Client: Which surface does this antibody Fv cover on the Hyphomicrobiales molybdopterin synthase sulfur carrier subunit?

Target: MKIIFFAKIREIIGKEEENIAFPENVRTVNDMLSFLKEYNKIYYNVFENYDFLIACDEELVDMDYNISKTKEIAIFPPVTGG

Starting design: VH: QVQLQQSGPGLVKPSGTLSLTCAVSGASVDDDAFYSWVRQSPGRGLEWIGGIYGTKFTSYSPSLKSRVTMSVDQPKNQFSLHLTSVTAADTAVYYCARFPEDSAYWGQGTLVTVSS VL: DIQLTQSPSSLSVSVGDRVTITCRASQAIRNTFAWYQQKPGKAPKLLLYAASNLQSGVPSRFSGSGSGTDFTLTISSLQPEDFATYYCQHLYFKIFFGGGTKVEIK

Predicted structure:
Amino acid sequence: MKIIFFAKIREIIGKEEENIAFPENVRTVNDMLSFLKEYNKIYYNVFENYDFLIACDEELVDMDYNISKTKEIAIFPPVTGG
Amino acid sequence: QVQLQQSGPGLVKPSGTLSLTCAVSGASVDDDAFYSWVRQSPGRGLEWIGGIYGTKFTSYSPSLKSRVTMSVDQPKNQFSLHLTSVTAADTAVYYCARFPEDSAYWGQGTLVTVSS
Amino acid sequence: DIQLTQSPSSLSVSVGDRVTITCRASQAIRNTFAWYQQKPGKAPKLLLYAASNLQSGVPSRFSGSGSGTDFTLTISSLQPEDFATYYCQHLYFKIFFGGGTKVEIK
């Protein structure tokens, strides 16, 4: 799974992208976020303390979206409303 | 200074395609903002149609998703709306908008009437 | 999907009145939440973002509060230029607007 970070999220994480292999029990965006929080303390800090939006294969999605066939995920800061 | 300038026809025949373009100045359409179309029927509230982030990350209103396409012309710094199979219910003022993190910018609005 | 319900749908008020407008989300949401003012024939104008942050150039008589499902816009002392329609907005992966609150002269 390729993950791309944008704007303030990219700056905090310190890289533009990462490749992570998720276990089979990571099926939704929520599952992925929970996994990432335990994978790395920088990810824990970002996903606990900052608001963000998620796109899967160029489509903006909610937290229960199924990612089992997703090839690319983008994570970026909220816009107006945020 | 960021400005959004709308263009496109204000009259569309039933079953036709509504097409509008928003020219952006003072910001780049590939920046960290959500570029959206919003409409407002006469005497009604605001209805979000769809948006694009980063020239390619899209989200559309579920009620319109089957009829809506948005696109970015990055060389011209413009983004566009296409709404197919229009009916009288699509008569509205259409706004383009740019939503960065801590602000909002709106086009001037275009009244589009769906009529024979 | 999230629904935003604004209350009241309209208000008749006088200059100097304290105005309170509420917006209720159909489920708990983050503070990715904004308030807009719209006058006839004009595009909406952003007043507050992130529920309570005042936009640059907006008078301090406007304030916002709330979290979870209940959000409030307050005008502490209504001025003549404040007669308008007010909308709440939430953005997550889609944008949702409230139905609007028309504030008009008594």
């Amino acid at each position: 799974m390729k993950i791309i970070f944008f704007a303030k999220i990219r700056e905090i994480i310190g890289k533009e992208e990462e490749n992570i292999a998720f276990p089979e029990n990571v099926r939704t965006v929520n599952d992925m976020l929970s996994f990432l929080k335990e994978y790395n303390k920088i990810y824990y800090n970002v996903f606990e303390n900052y608001d963000f939006l998620i796109a899967c294969d160029e489509e903006l999605v909610d937290m229960d979206y199924n990612i089992s066939k997703t090839k690319e995920i983008a994570i970026f800061p909220p816009v107006t409303g945020g | 200074q960021v400005q959004l300038q709308q263009s496109g026809p204000g009259l569309v025949k039933p079953s036709g395609t509504l097409s509008l373009t928003c020219a952006v100045s003072g910001a780049s359409v590939d920046d960290d903002a959500f570029y959206s179309w919003v409409r407002q029927s006469p005497g009604r509230g605001l209805e979000w149609i769809g948006g694009i982030y980063g020239t390619k990350f899209t989200s559309y209103s579920p009620s319109l998703k089957s009829r809506v396409t948005m696109s970015v012309d990055q060389p011209k710094n413009q983004f566009s709306l296409h709404l197919t199979s229009v009916t009288a219910a699509d008569t509205a003022v259409y706004y383009c908008a740019r939503f960065p993190e801590d602000s909002a910018y709106w086009g001037q609005g275009t009244l589009v009437t769906v009529s024979s | 999907d999230i629904q935003l319900t604004q209350s009241p749908s309209s208000l008749s008020v006088s200059v100097g009145d304290r105005v309170t407008i509420t917006c209720r989300a159909s489920q708990a949401i983050r503070n990715t939440f904004a308030w807009y003012q719209q006058k006839p024939g004009k595009a909406p104008k952003l007043l507050l973002y992130a529920a309570s942050n005042l936009q640059s150039g907006v008078p301090s008589r406007f304030s916002g509060s709330g979290s979870g499902t209940d959000f409030t816009l307050t005008i502490s002392s209504l001025q003549p230029e404040d007669f308008a329609t007010y909308y709440c907005q939430h953005l997550y992966f889609k944008i949702f607007f409230g139905g609007g609150t028309k504030v008009e002269i008594k």

Consultant: It covers hydrophobic strand residues (Phe6, Leu53, Phe76), an acidic loop around Glu58 and Leu60, and the tail from Pro78 to Gly82. All structures and outcomes here are computed predictions, not measurements. Binder residues are marked heavy or light, numbered sequentially along each chain; the rest are the target's.

Client: Light Tyr92 touches Leu53 and Met63, and light Phe93 touches Leu60, Val61 and Asp62. What about light Tyr92→Arg with light Phe93→Leu?

Consultant: Predicted binding is weaker than for the start. No reliable pose emerges, so contacts cannot explain why.

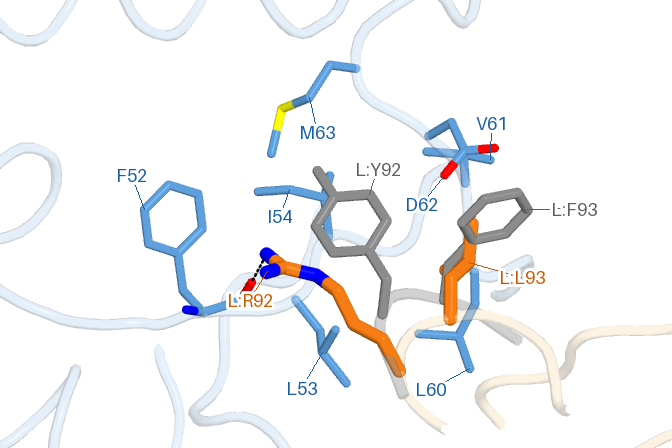
Light Tyr92→Arg and Phe93→Leu near target Leu53, Leu60 and Met63, with old side chains gray, new ones orange and target residues blue. Each close-up shows one of several predicted models, with close polar atoms joined by dashes; the text goes by what most predictions agree on, which may be fewer bonds.

Client: And heavy Asp32→Leu with heavy Tyr53→Phe? The originals touch Ala7 and Phe76, respectively.

Consultant: That scores about level with the start. Leucine meets Phe6, and phenylalanine meets Leu53, Phe76 and Val79, without evident benefit.

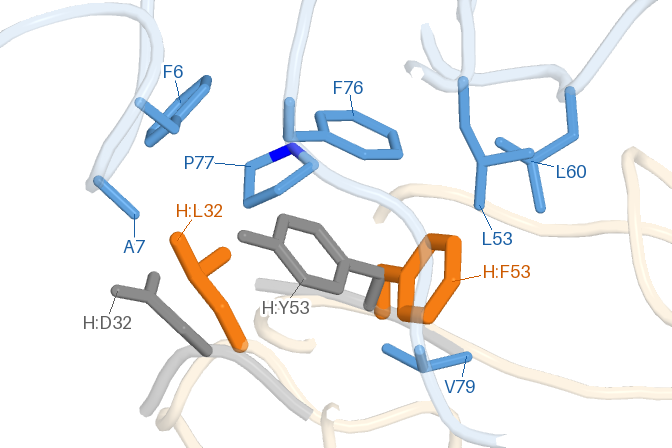
Heavy Asp32→Leu and Tyr53→Phe near target Phe6, Ala7 and Phe76.

Client: Light Asn31 grazes the tail. What about light Asn31→Ser, plus light Phe93→Tyr against the Leu60 loop?

Consultant: Predicted binding hardly changes. Serine has no stable contact, and tyrosine keeps Val61 and Asp62.

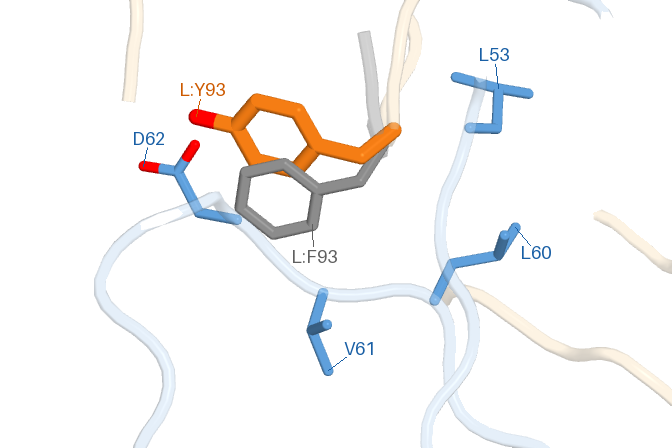
Light Phe93→Tyr near target Leu60, Val61 and Asp62.

Client: Heavy Asp32→Glu beside Ala7, with light Phe93→Val at that same loop?

Consultant: It roughly ties the start. Glutamate keeps Ala7 and valine keeps Leu60 and Val61, suggesting the ring is dispensable.

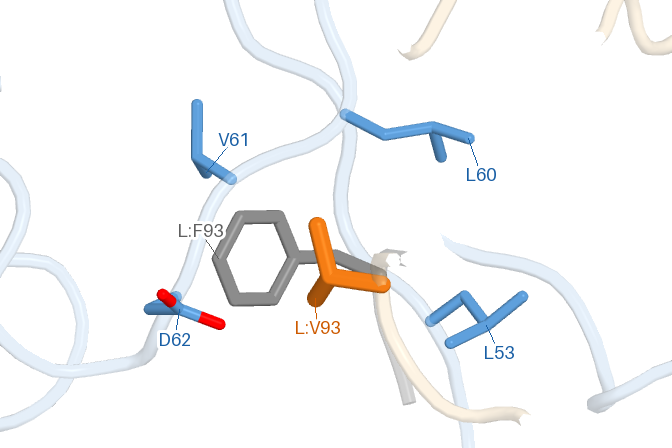
Light Phe93→Val near target Leu60, Val61 and Asp62.

Client: Heavy Thr58 forms backbone hydrogen bonds with Glu58 and Leu60, as light Thr32 does with Gly81. What of heavy Thr58→Ser and light Thr32→Gly?

Consultant: Predicted binding is similar, so the start remains the best design so far. Glycine only brushes the tail, while serine preserves the backbone bonds, which need no methyl group.

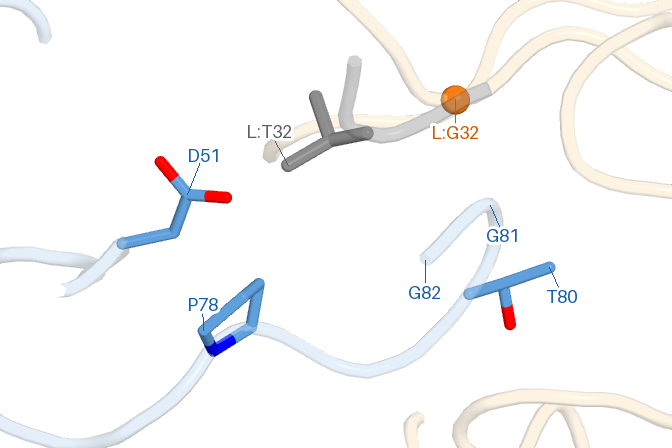
Light Thr32→Gly near target Asp51, Pro78 and Gly81.

Client: What about heavy Asp30→Ala and heavy Gly54→Phe, where neither original holds a contact?

Consultant: This mutant scores far above the start and is carried forward. Phenylalanine lies against Phe6 and Phe76. The pose shifts, and heavy Tyr53 gains Leu53, Leu60 and a hydrogen bond to Val79's backbone. Alanine makes no lasting contact, so covering the aromatic patch is the likely cause, though neither mutation appears alone.

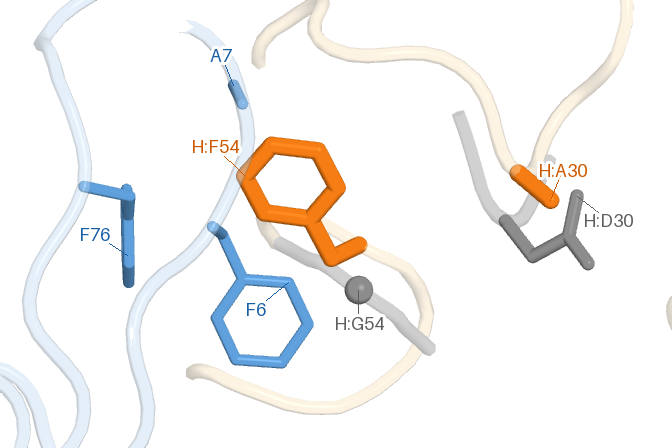
Heavy Gly54→Phe and Asp30→Ala with target Phe6, Ala7 and Phe76.

Client: Heavy Lys56 now rests on Glu58, and light Phe93 on Leu53 and the Leu60 loop. How do heavy Lys56→Arg and light Phe93→Asp fare?

Consultant: Predicted binding is stronger, making this the best design so far. Arginine forms salt bridges with Glu58 and Glu72, while aspartate only skims Leu53 and Leu60. Arginine's broad charged group plausibly suits the paired acids, but new light-chain contacts with Asp51 may also contribute.

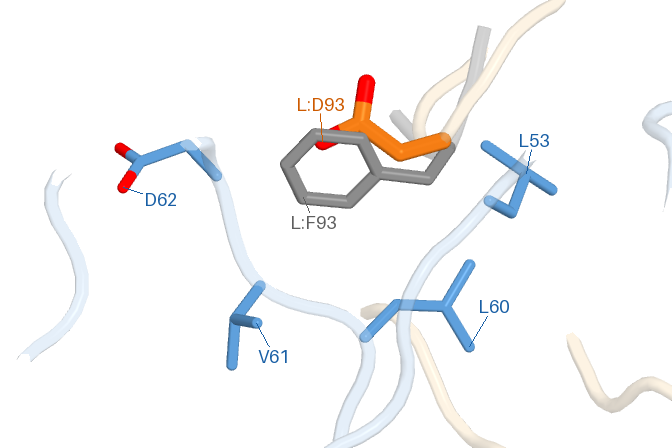
Light Phe93→Asp near target Leu53 and Leu60.

Client: Heavy Tyr53 touches Leu53, Leu60 and Phe76; light Tyr92 touches Asp51, Leu53 and Pro78 and bonds to Phe52's backbone. What about heavy Tyr53→Val with light Tyr92→Val?

Consultant: The pair scores below the best design so far. The heavy-chain valine keeps only Phe76, and the other scarcely reaches Leu53. Lost reach and hydrogen bonds probably matter.

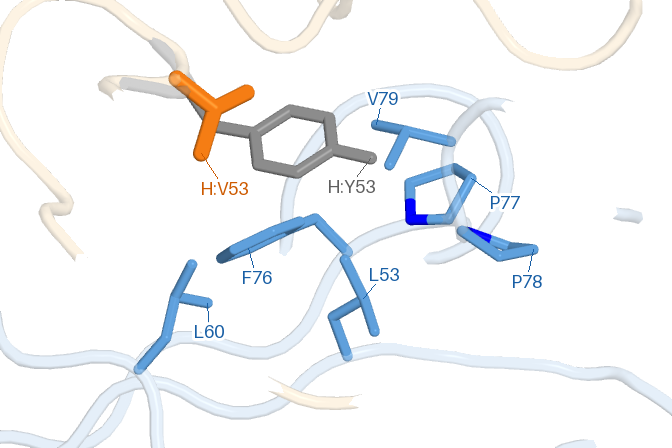
Heavy Tyr53→Val near target Leu53, Phe76 and Val79.

Client: And heavy Phe54→Ile, at the Phe6 and Phe76 contact, with light Ala34→Val, where alanine grazes Gly81 and Gly82?

Consultant: Predicted binding is far weaker. Isoleucine just brushes Phe76, and valine Gly82. A branched aliphatic side chain seems unable to span both target rings.

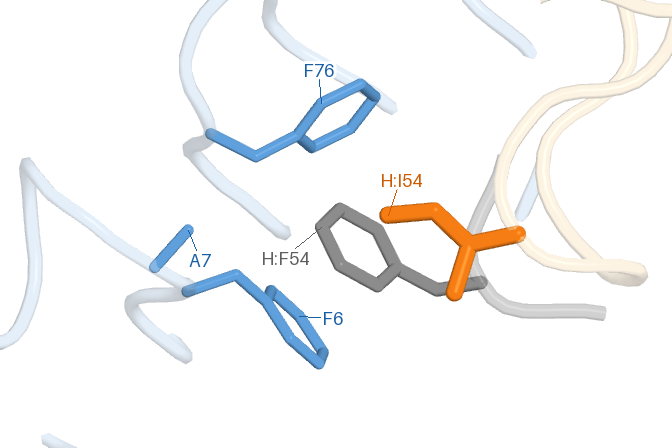
Heavy Phe54→Ile near target Phe6 and Phe76.

Client: What about heavy Phe54→Pro at those rings, with light Tyr49→Leu, whose tyrosine skims Thr80 and Gly81?

Consultant: It scores far below the best design so far. Leucine meets Gly81, but proline holds no contact, and heavy Tyr53 loses its hydrophobic partners. The neighboring aromatics may support each other.

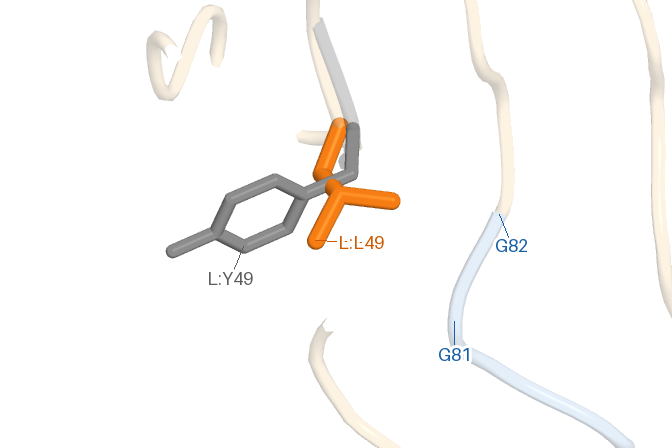
Light Tyr49→Leu near target Gly81 and Gly82, with the old binder overlaid on the new pose.

Client: Heavy Tyr53→Ile, amid Leu53, Leu60 and Phe76, with light Leu91→Phe, where leucine touches Val79 and Gly81?

Consultant: Weaker binding is predicted. Phenylalanine contacts Leu53 and Val79, but isoleucine, like valine, retains only Phe76, again suggesting insufficient reach.

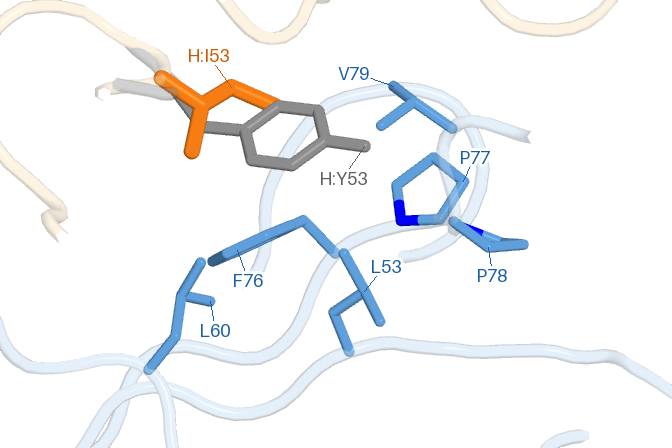
Heavy Tyr53→Ile near target Leu53, Leu60 and Phe76.

Client: Heavy Ser103 grazes Gly82, and light Tyr92 still engages Asp51, Phe52, Leu53 and Pro78. What of heavy Ser103→Ala and light Tyr92→Arg?

Consultant: They score about level with the best design so far and are not kept. Alanine loses touch, while arginine preserves the Leu53 contact and Phe52 backbone bond, apparently standing in for tyrosine in this setting.

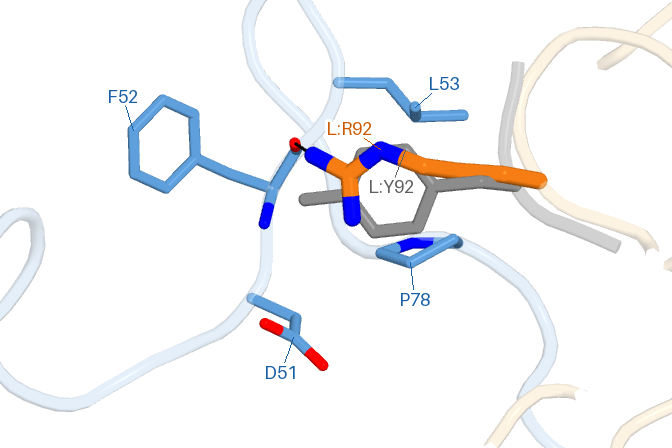
Light Tyr92→Arg near target Phe52 and Leu53.

Client: What about heavy Tyr53→Gly, at the hydrophobic patch and Val79, with light Ala34→Leu beside the terminal glycines?

Consultant: Predicted binding is much weaker. There is no dependable pose, so a cavity or a crowded tail is only a guess.

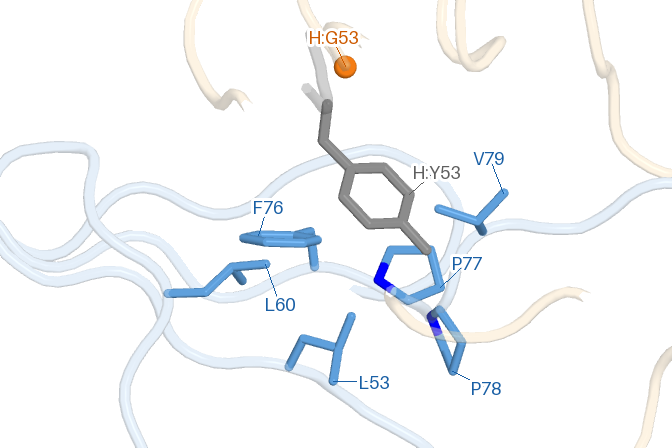
Heavy Tyr53→Gly near target Leu53, Phe76 and Val79.

Client: Heavy Phe57 touches Phe6, Ala55, Glu58, Ala74 and Phe76. How about heavy Phe57→Trp, with heavy Tyr53→Trp at the Val79 bond?

Consultant: This mutant scores far below the best design so far. Both tryptophans keep their packing partners, and heavy Trp57 adds Asp57, but the Val79 bond disappears. Excess bulk may hurt; the contacts alone hardly explain so large a drop.

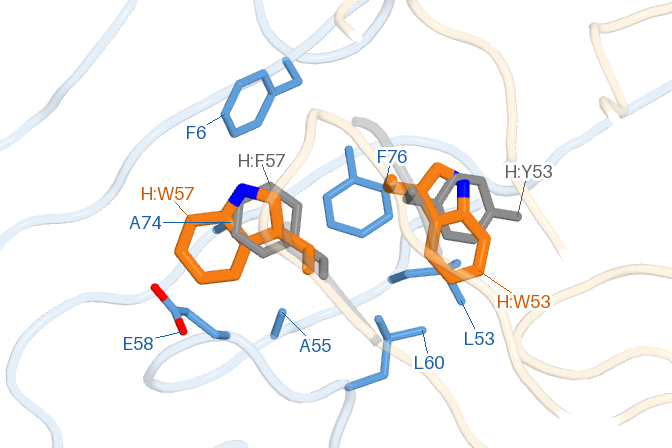
Heavy Tyr53→Trp and Phe57→Trp near target Phe6, Leu53 and Phe76.

Client: Heavy Asp32 now grazes Val79, and heavy Glu101 touches Thr80, bonding through its own backbone. What about heavy Asp32→Glu with heavy Glu101→Asn?

Consultant: Predicted binding is stronger, and both are kept. The longer glutamate reaches Ala7, and asparagine's amide bonds to Thr80's backbone. Either could help: heavy Asp32→Glu appears in an earlier tie, but with another partner and pose.

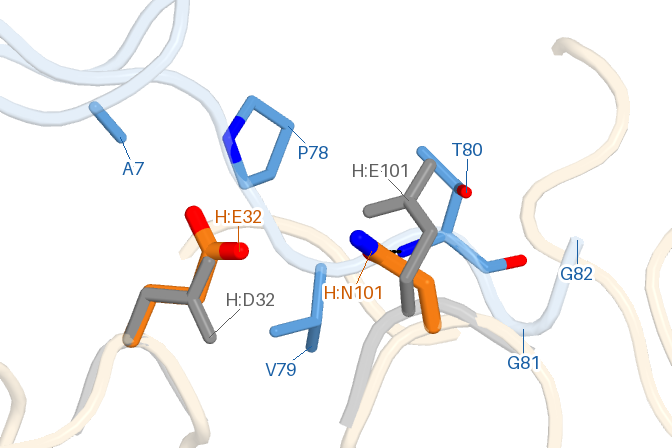
Heavy Asp32→Glu and Glu101→Asn near target Ala7, Val79 and Thr80.

Client: Which design is best overall?

Consultant: That one, scoring far above the start. It carries heavy Asp30→Ala, Asp32→Glu, Gly54→Phe, Lys56→Arg and Glu101→Asn, plus light Phe93→Asp.

Final design: VH: QVQLQQSGPGLVKPSGTLSLTCAVSGASVADEAFYSWVRQSPGRGLEWIGGIYFTRFTSYSPSLKSRVTMSVDQPKNQFSLHLTSVTAADTAVYYCARFPNDSAYWGQGTLVTVSS VL: DIQLTQSPSSLSVSVGDRVTITCRASQAIRNTFAWYQQKPGKAPKLLLYAASNLQSGVPSRFSGSGSGTDFTLTISSLQPEDFATYYCQHLYDKIFFGGGTKVEIK

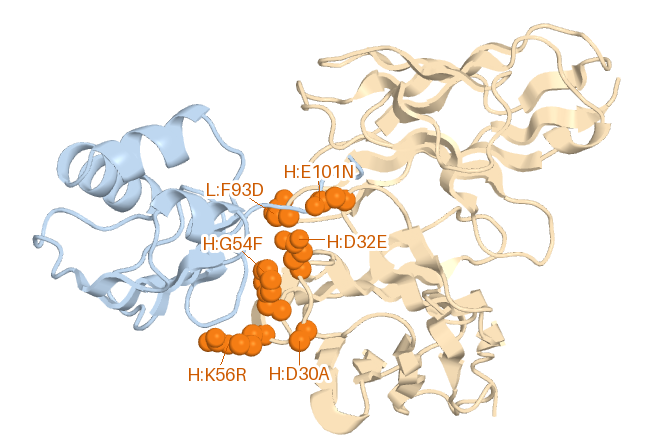
The final complex, with target pale blue, binder pale orange and changed side chains as orange spheres.

Client: So what does this target want?

Consultant: The predictions favor an aromatic core in heavy CDR2: heavy Phe54 and heavy Phe57 over Phe6 and Phe76, and heavy Tyr53 spanning Leu53, Leu60 and Phe76 while bonding to Val79. Around it, they favor heavy Arg56 between Glu58 and Glu72, backbone pairing at heavy 58, and hydrogen-bond donors at heavy 101 and light 92 for the Thr80 and Phe52 backbones. Light 93 needs no ring. Although every comparison involves paired mutations, the predictions argue against small or aliphatic residues at heavy 53 and 54, and against tryptophans together at heavy 53 and 57.